# Mutating a minibinder against an RNA polymerase sigma factor

The surface this binder covered was mostly helical: a patch of leucine, methionine and tryptophan side chains, bordered by acidic and basic residues. It belongs to an RNA polymerase sigma factor from Actinomycetes, and the 65-residue minibinder lay against it mainly through its second and third helices.

Target sequence: MTHDHDDRQLVLRAQDGDIKAFERLVERYQGRLFRTAYMIVRNRHDSEDIVQETLIQAWRRLHLLQEPSAFRSWLMRICTNSATSAIRKQQRRATESYDHESLETASTLTETPSNTTADPAQSSEVNAQIEALATLLSSVQPELRIVWVLREVDDMSYEEIAKTLNLTESTVRGRLARARSLVMRNMKEWA

Starting binder: MISEEAVKSLRRRIERFRGSNPLDRVLYKFLMWFLDILESREEDDEELVEGFEKFEDILLSARRR

Modelled complex:
């Protein structure tokens, strides 16, 4: 009987093609995925795209996950890779022009089926905690911000972060220290 | 160094985030980390403490809605 609820049983069933089991995993993680993506890219539409891409890739690649109990960290790595790509895209667009060119293209070409009860209809009050965290990170450079989010929001180890971002652990620690210093400065100015 | 009374007050408010839901766990961890930084600083920085308190207020207020 089910005294312990963990992802293992749902993952095993989803690996066998049970789409309902996968949908239950989505319900468990979509909030975390959006929160992570939003704090990294600070753009609601980009975050929705990242979540959608993450879930699509997760479904397609679920059979490659050898250890079902590692589903959470495996899923967050997919999300991180997608968010990293979005950050690089934002940086290129910032060099070329205002964000509205990027947003216009994204909004007209990509109609994500957002009838998933995923997100963003969450009221501004529910999102106020995420916005407050995102605001603390707003002046932190993207490469520092990513490391901070992965460590503090996603609870990834330094080793996992280093592997995900293709960095040394030493670089990860240094970037985290710098991000934390900037967060302290932003907190002081919050008053 | 911040006063023992201020630390006590801030810690009590942080405990409202303990173990509730996934977002509360993130906030709890962040706030505890920040409080540890405040406790370890040799400088007495009232503006930092005040900023932290206001940040906590926003987080707590957002939970009620």
């Amino acid at each position: 009987m089910t005294h312990d609820h963990d992802d293992r049983q749902l993952v095993l069933r989803a690996q066998d093609g049970d789409i309902k089991a996968f949908e239950r995993l989505v319900e468990r993680y979509q909030g975390r995925l959006f929160r992570t993506a939003y704090m990294i890219v600070r753009n609601r539409h980009d975050s929705e795209d990242i979540v959608q891409e993450t879930l699509i890739q997760a479904w397609r690649r679920l059979h490659l996950l050898q250890e079902p109990s590692a589903f959470r960290s495996w899923l967050m790595r997919i999300c991180t890779n997608s968010a990293t790509s979005a950050i690089r895209k934002q940086q290129r667009r910032a060099t070329e022009s205002y964000d509205h060119e990027s947003l216009e293209t994204a909004s007209t070409l990509t109609e994500t089926p957002s009838n998933t009860t995923a997100d963003p209809a969450q009221s501004s009050e529910v999102n106020a905690q995420i916005e407050a965290l995102a605001t603390l990170l707003s002046s932190v450079q993207p490469e520092l911000r990513i490391v901070w989010v992965l460590r503090e929001v996603d609870d990834m180890s330094y080793e996992e972060i280093a592997k995900t971002l293709n960095l040394t652990e030493s670089t990860v620690r240094g970037r985290l220290a710098r991000a934390r210093s900037l967060v302290m400065r932003n907190m002081k100015e919050w008053a | 160094m911040i006063s023992e009374e201020a630390v006590k007050s801030l810690r009590r408010r942080i405990e409202r985030f303990r173990g509730s839901n996934p977002l509360d766990r993130v906030l709890y961890k962040f706030l505890m980390w920040f409080l540890d930084i405040l406790e370890s600083r040799e400088e007495d920085d009232e503006e930092l403490v005040e900023g932290f308190e206001k940040f906590e207020d926003i987080l707590l207020s957002a939970r009620r809605r």

All structures and binding changes here were computed, not measured. Each trial mutated the best design so far, called the reference, and was compared with it. Mutations always refer to the binder.

## Trial 1: L27Q, L59N and R63H

For the L27Q, L59N and R63H variant, predicted affinity declined. In the starting design, L27 rested against the target's Q129 and L133, L59 packed and hydrogen-bonded with Q129, and R63 grazed it. The variant could not be placed reliably. Making both leucines polar may have been costly, but no mutation was tested alone.

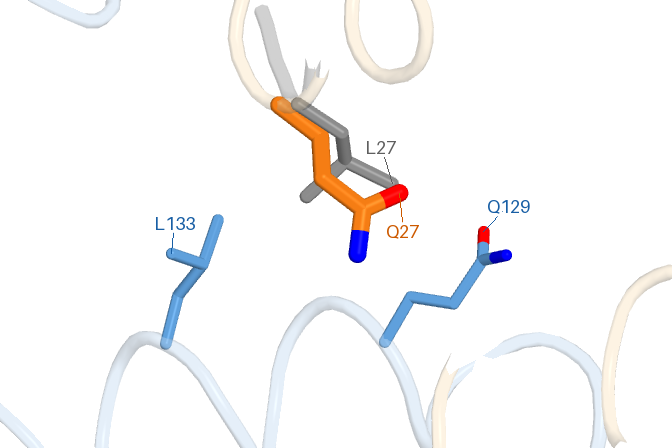
L27Q near target Q129 and L133, overlaid on the earlier pose, with the old side chain gray, the new one orange and target residues blue. Only one of the repeated predictions is pictured each time, with dashes for its possible hydrogen bonds; the text counts only contacts that most of the models share.

## Trial 2: R41G and E47D

On this prediction, R41G with E47D would make binding weaker. Binder loop residue R41 had brushed the target's M184, while E47 lay against target K188. Both replacements shortened the side chain, perhaps putting those partners out of reach, though the resulting pose was too uncertain to tell.

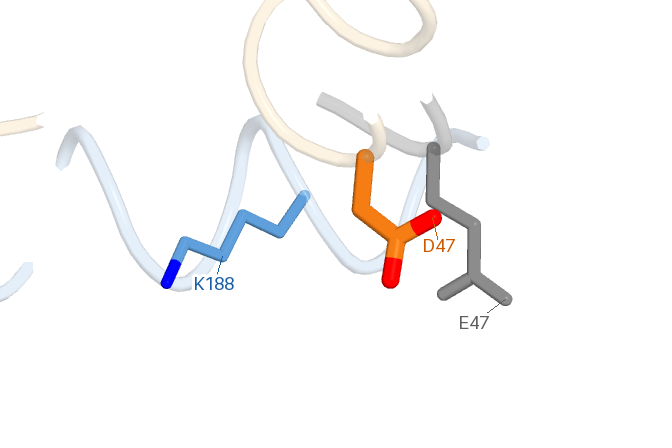
E47D beside target K188.

## Trial 3: F34Q, R41F and L48I

The F34Q, R41F and L48I variant was predicted to associate less readily than the reference. Binder F34 and L48 had both covered the target's M184 and M187, with R41 at the fringe. No dependable pose emerged. A polar glutamine seems a poor partner for methionines, although the other mutations may have contributed.

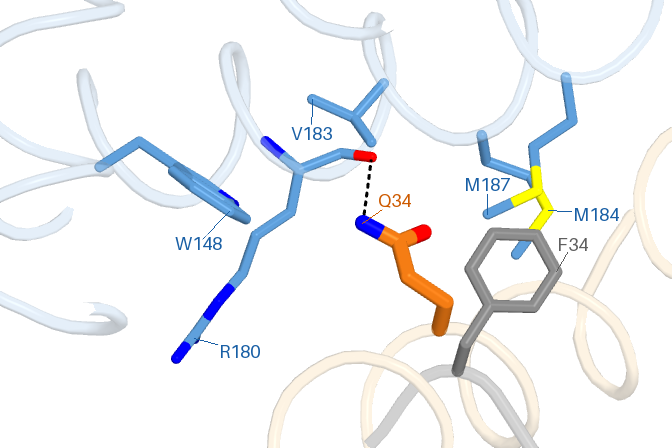
F34Q among target residues including M184 and M187.

## Trial 4: G51L

G51L pushed predicted binding downward. Binder G51, in the third helix, sat just within reach of the target's M187, W190 and A191. The leucine variant found no convincing placement, suggesting that there was too little room for a bulky side chain.

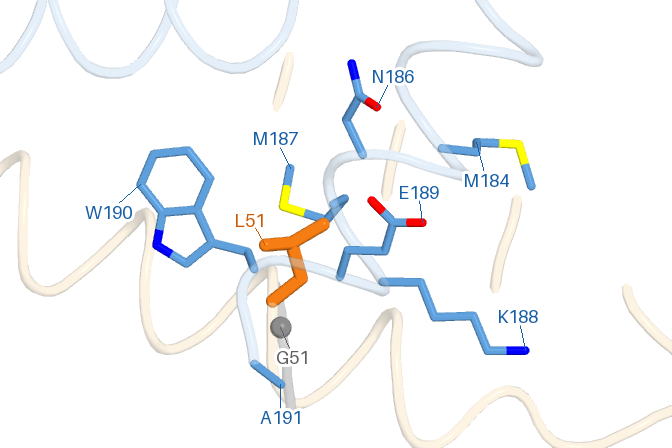
G51L overlaid on the earlier pose, near target M187, W190 and A191.

## Trial 5: R63L

With R63L, computed affinity fell and the pose became uncertain. The arginine, near the binder's C-terminus, had only skimmed the target's Q129, so its contacts did not explain the loss.

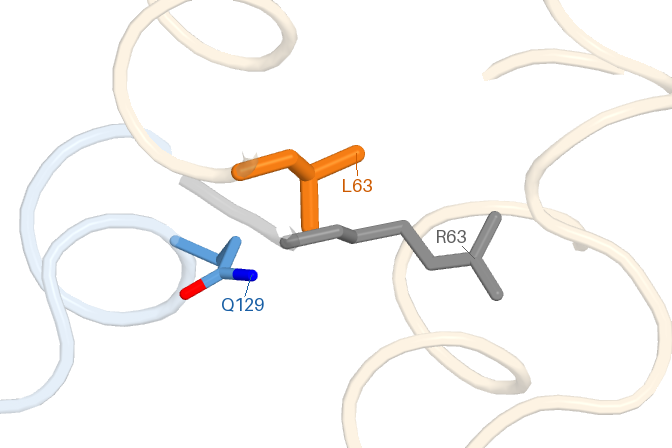
R63L beside target Q129.

## Trial 6: F34L and L48A

F34L with L48A was expected to weaken binding. Both mutations kept nonpolar chemistry but removed bulk over the target's M184 and M187, and L48 had also reached K188. The model could not settle on a pose, possibly because the smaller pair left this patch underfilled.

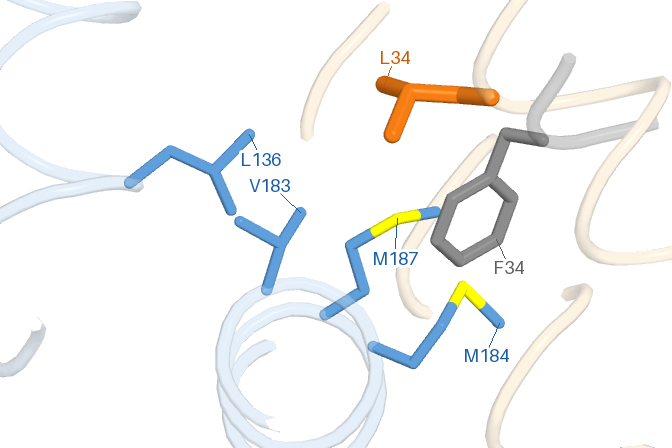
F34L near target L136, V183, M184 and M187.

## Trial 7: W33R

The W33R variant was predicted to associate far more readily, and it became the reference. The tryptophan, in the binder's second helix, had leaned on the target's R180. Arginine instead formed a salt bridge, a pairing of opposite charges, with target E152.

That pairing apparently outweighed some costs. R33 sat near the target's positive R151 and R180, binder F30 lost contact with V183 and M187, and binder E47 stopped packing against K188.

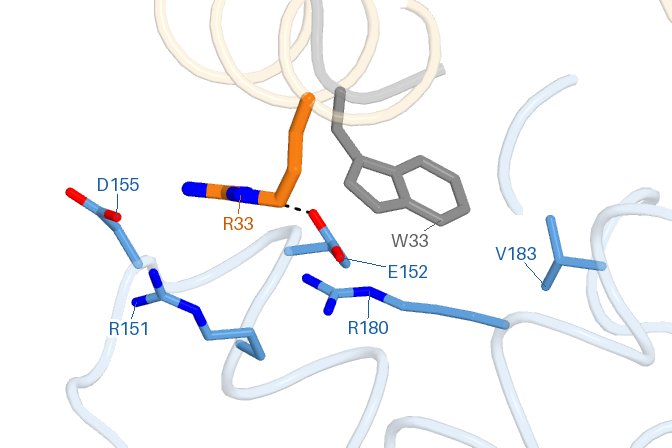
W33R among target R151, E152, D155 and R180.

## Trial 8: F52S

F52S drove predicted binding sharply downward. The phenylalanine had pressed against the target's M187, and with serine no trustworthy pose remained. A small polar group probably could not replace the ring, either against the methionine or within the binder's own fold.

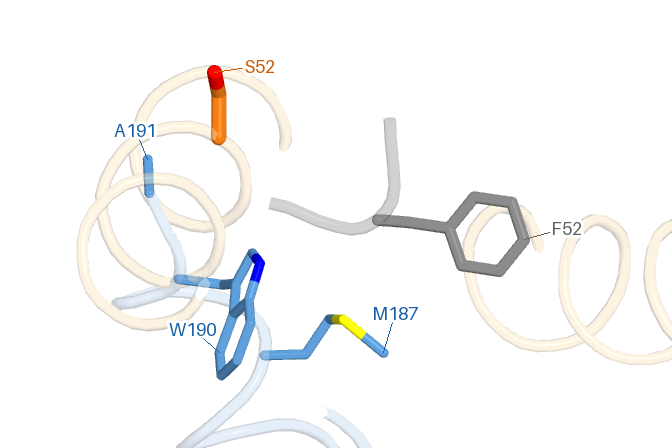
F52S overlaid on the earlier pose, near target M187, W190 and A191.

## Trial 9: L48I and F55Y

For L48I with F55Y, modelled affinity dropped steeply and the pose was unresolved. Binder F55 had nestled among the target's A132, L133, L136, M187 and W190, where tyrosine's hydroxyl might be buried without a partner. Isoleucine's branching could equally have disturbed the fit of L48 against target M184, M187 and K188.

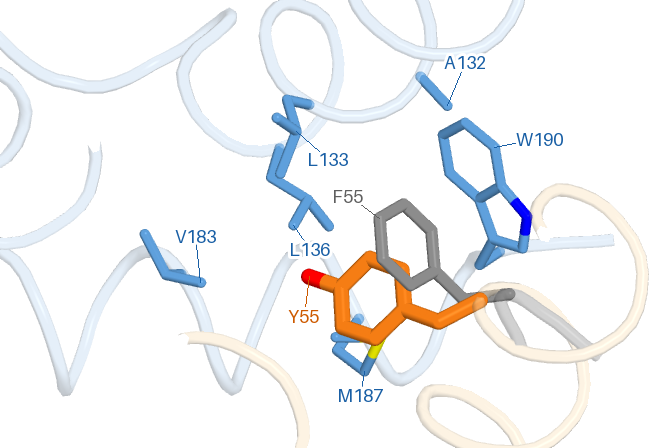
F55Y overlaid on the earlier pose, amid target L133, L136, M187 and W190.

## Trial 10: L23M and L27V

On this prediction, L23M with L27V would make binding stronger, and both were carried forward. The longer, flexible M23 kept its contact with target Q129 and added I130, while the smaller V27 drew back from Q129 and L133. Elsewhere, binder F30 regained target M187, and R33 hydrogen-bonded to the backbone of target R151. The pair may have let the second helix seat better.

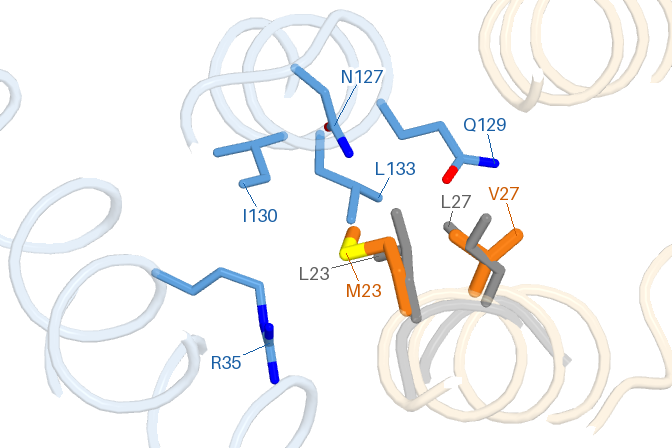
L23M and L27V near target Q129, I130 and L133.

## Trial 11: M23L, E50I and K54W

The M23L, E50I and K54W variant was predicted to associate much less readily, and its placement was unreliable. It gave up the methionine that reached target I130. It also replaced charged residues with hydrophobic ones where binder E50 met target A191 and K54 met W190 and A191. Either region could have been responsible.

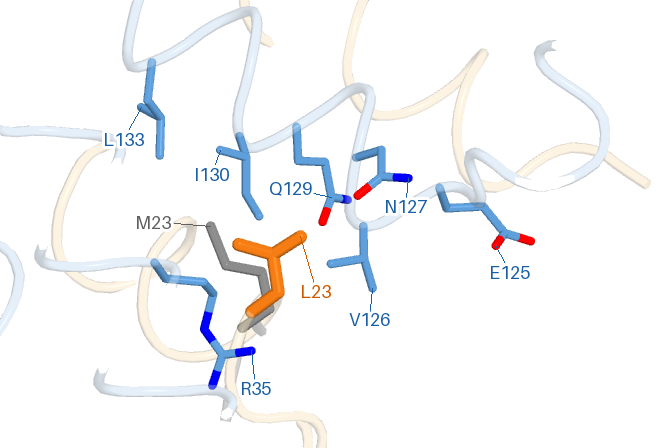
M23L near target Q129 and I130.

## Trial 12: I2L and A62G

I2L with A62G sent computed binding far downward. Binder position 2 had no lasting target contact either way. A62 had tucked against the target's A128 and Q129, and glycine lost both. Binder K54 also slipped off target W190, although D45 gained packing against K188. Losing alanine's methyl group and its preference for helices was a plausible cause, but was not isolated.

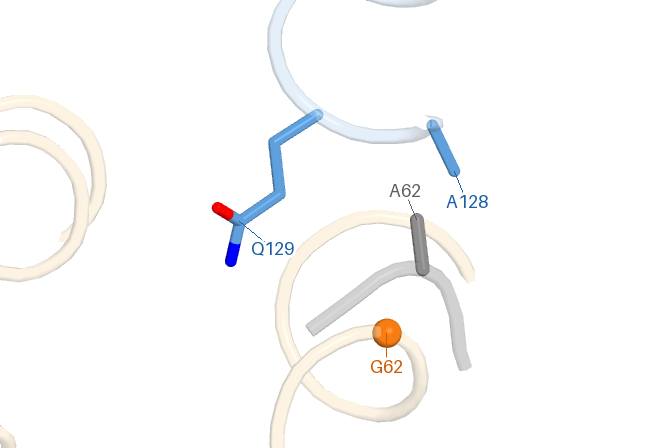
A62G beside target A128 and Q129.

## Trial 13: P22E, K29R and E39I

For P22E, K29R and E39I together, predicted affinity improved, and this variant became the reference. Binder P22 had scarcely reached the target's R35, whereas glutamate lay against it and formed salt bridges with both R32 and R35. R29 kept lysine's salt bridge to target D155 and added packing there. Position 39 stayed off the interface. Better charge matching was a likely explanation, though the credit could not be divided.

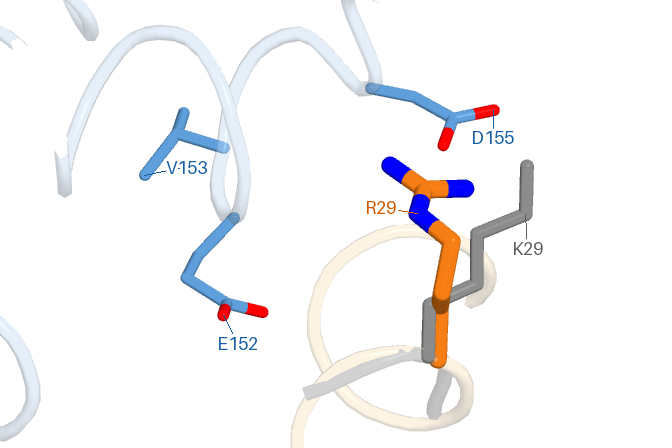
K29R near target E152, V153 and D155.

## Trial 14: E22P, R29K and F30I

E22P, R29K and F30I were expected to make binding much weaker. The reversions removed the salt bridges to target R32 and R35 and the packing against D155. I30 kept target L133 and W148 and touched E152, but lost phenylalanine's reach to L136 and M187. Binder F34 picked up L136, while R33 lost its bonds to R151 and D155. The damage thus appeared to span both polar and nonpolar contacts.

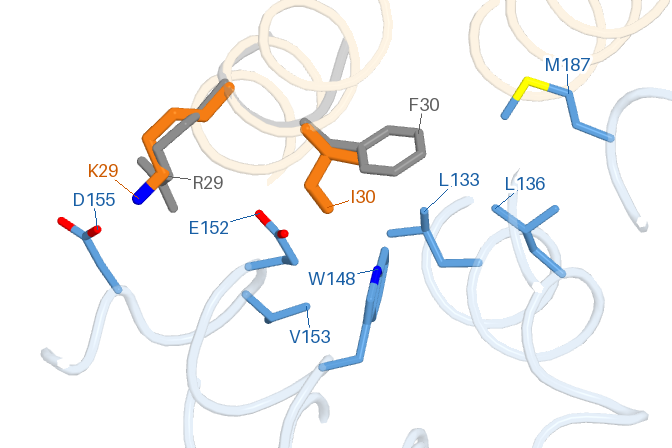
F30I and R29K near target L133, L136, W148, D155 and M187.

## Trial 15: D24N

The D24N variant was predicted to associate less readily. The aspartate had no persistent target contact, and asparagine only grazed Q129. Binder M23 replaced E22 in packing against target R35. Losing a negative charge near the target's arginines may have mattered, but the contacts offered no clear explanation.

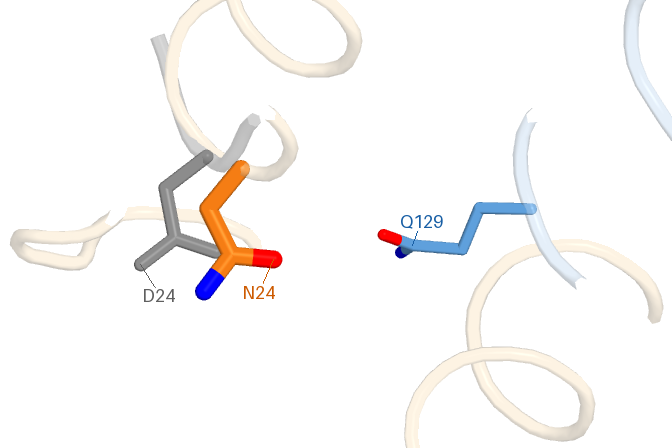
D24N beside target Q129.

## Trial 16: V26I

V26I left predicted binding essentially where it was. Isoleucine kept valine's contact with the target's V153 and also reached R35. The extra carbon apparently fitted without adding much, so V26 stayed.

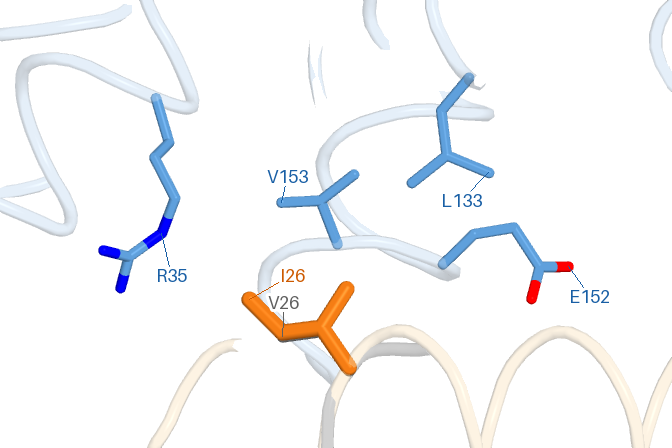
V26I near target R35 and V153.

## Trial 17: E53L

With E53L, computed affinity held steady, and the reference was unchanged. Neither side chain at this third-helix position made sustained contact with the target, which probably explained the tolerance.

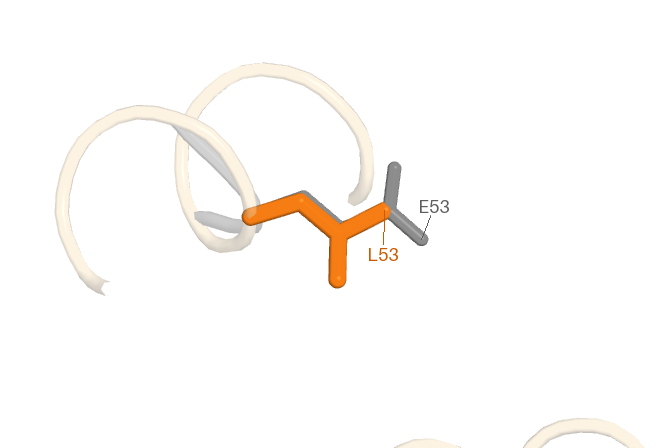
E53L, with no target residue close enough to draw.

## Trial 18: L38M and E47K

On this prediction, L38M with E47K would make binding far weaker, and no credible pose was found. Binder L38 had been off the interface, while E47 lightly touched the target's K188 and A191. A new lysine might repel K188, though L38M could also have upset the binder's own packing.

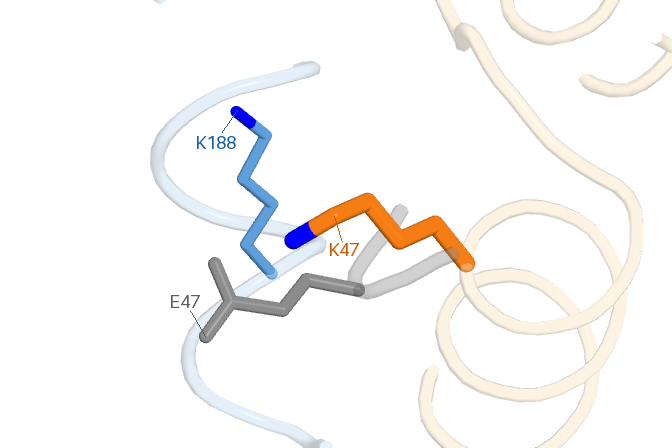
E47K overlaid on the earlier pose, beside target K188.

## What this target wants

The best design came from trial 13 and carried P22E, L23M, L27V, K29R, W33R and E39I. Its interface was modelled with confidence, and its predicted binding was far stronger than the starting design's.

Final binder: MISEEAVKSLRRRIERFRGSNEMDRVVYRFLMRFLDILISREEDDEELVEGFEKFEDILLSARRR

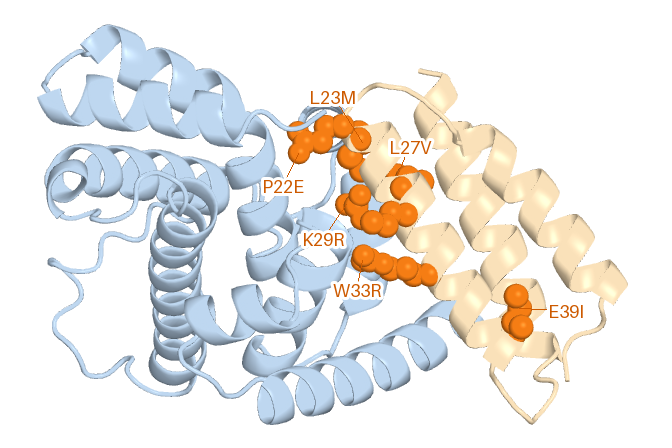
The final complex, with the target pale blue, the binder pale orange and the side chains that differ from the start as orange spheres.

The predictions favor a well-filled nonpolar center. Binder F30, F34, L48, F52 and F55 covered the target patch formed by L133, L136, W148, M184, M187 and W190. Nearby, M23, V27, L59 and A62 gathered around target Q129, and either valine or isoleucine at position 26 suited target V153.

Around that center, they favor complementary charges. Arginine at binder position 33, facing target E152 and D155, gave the only large gain from a single mutation. The best design also paired R29 with target D155, E22 with R32 and R35, and D45 with K188.

They disfavor bulk at G51, serine at F52, and the swaps D24N and R63L, each tested alone. On the weaker evidence of combined mutations, they also argue against shrinking the central side chains or making them more polar, putting glycine at position 62, and placing a positive charge opposite the target's K188.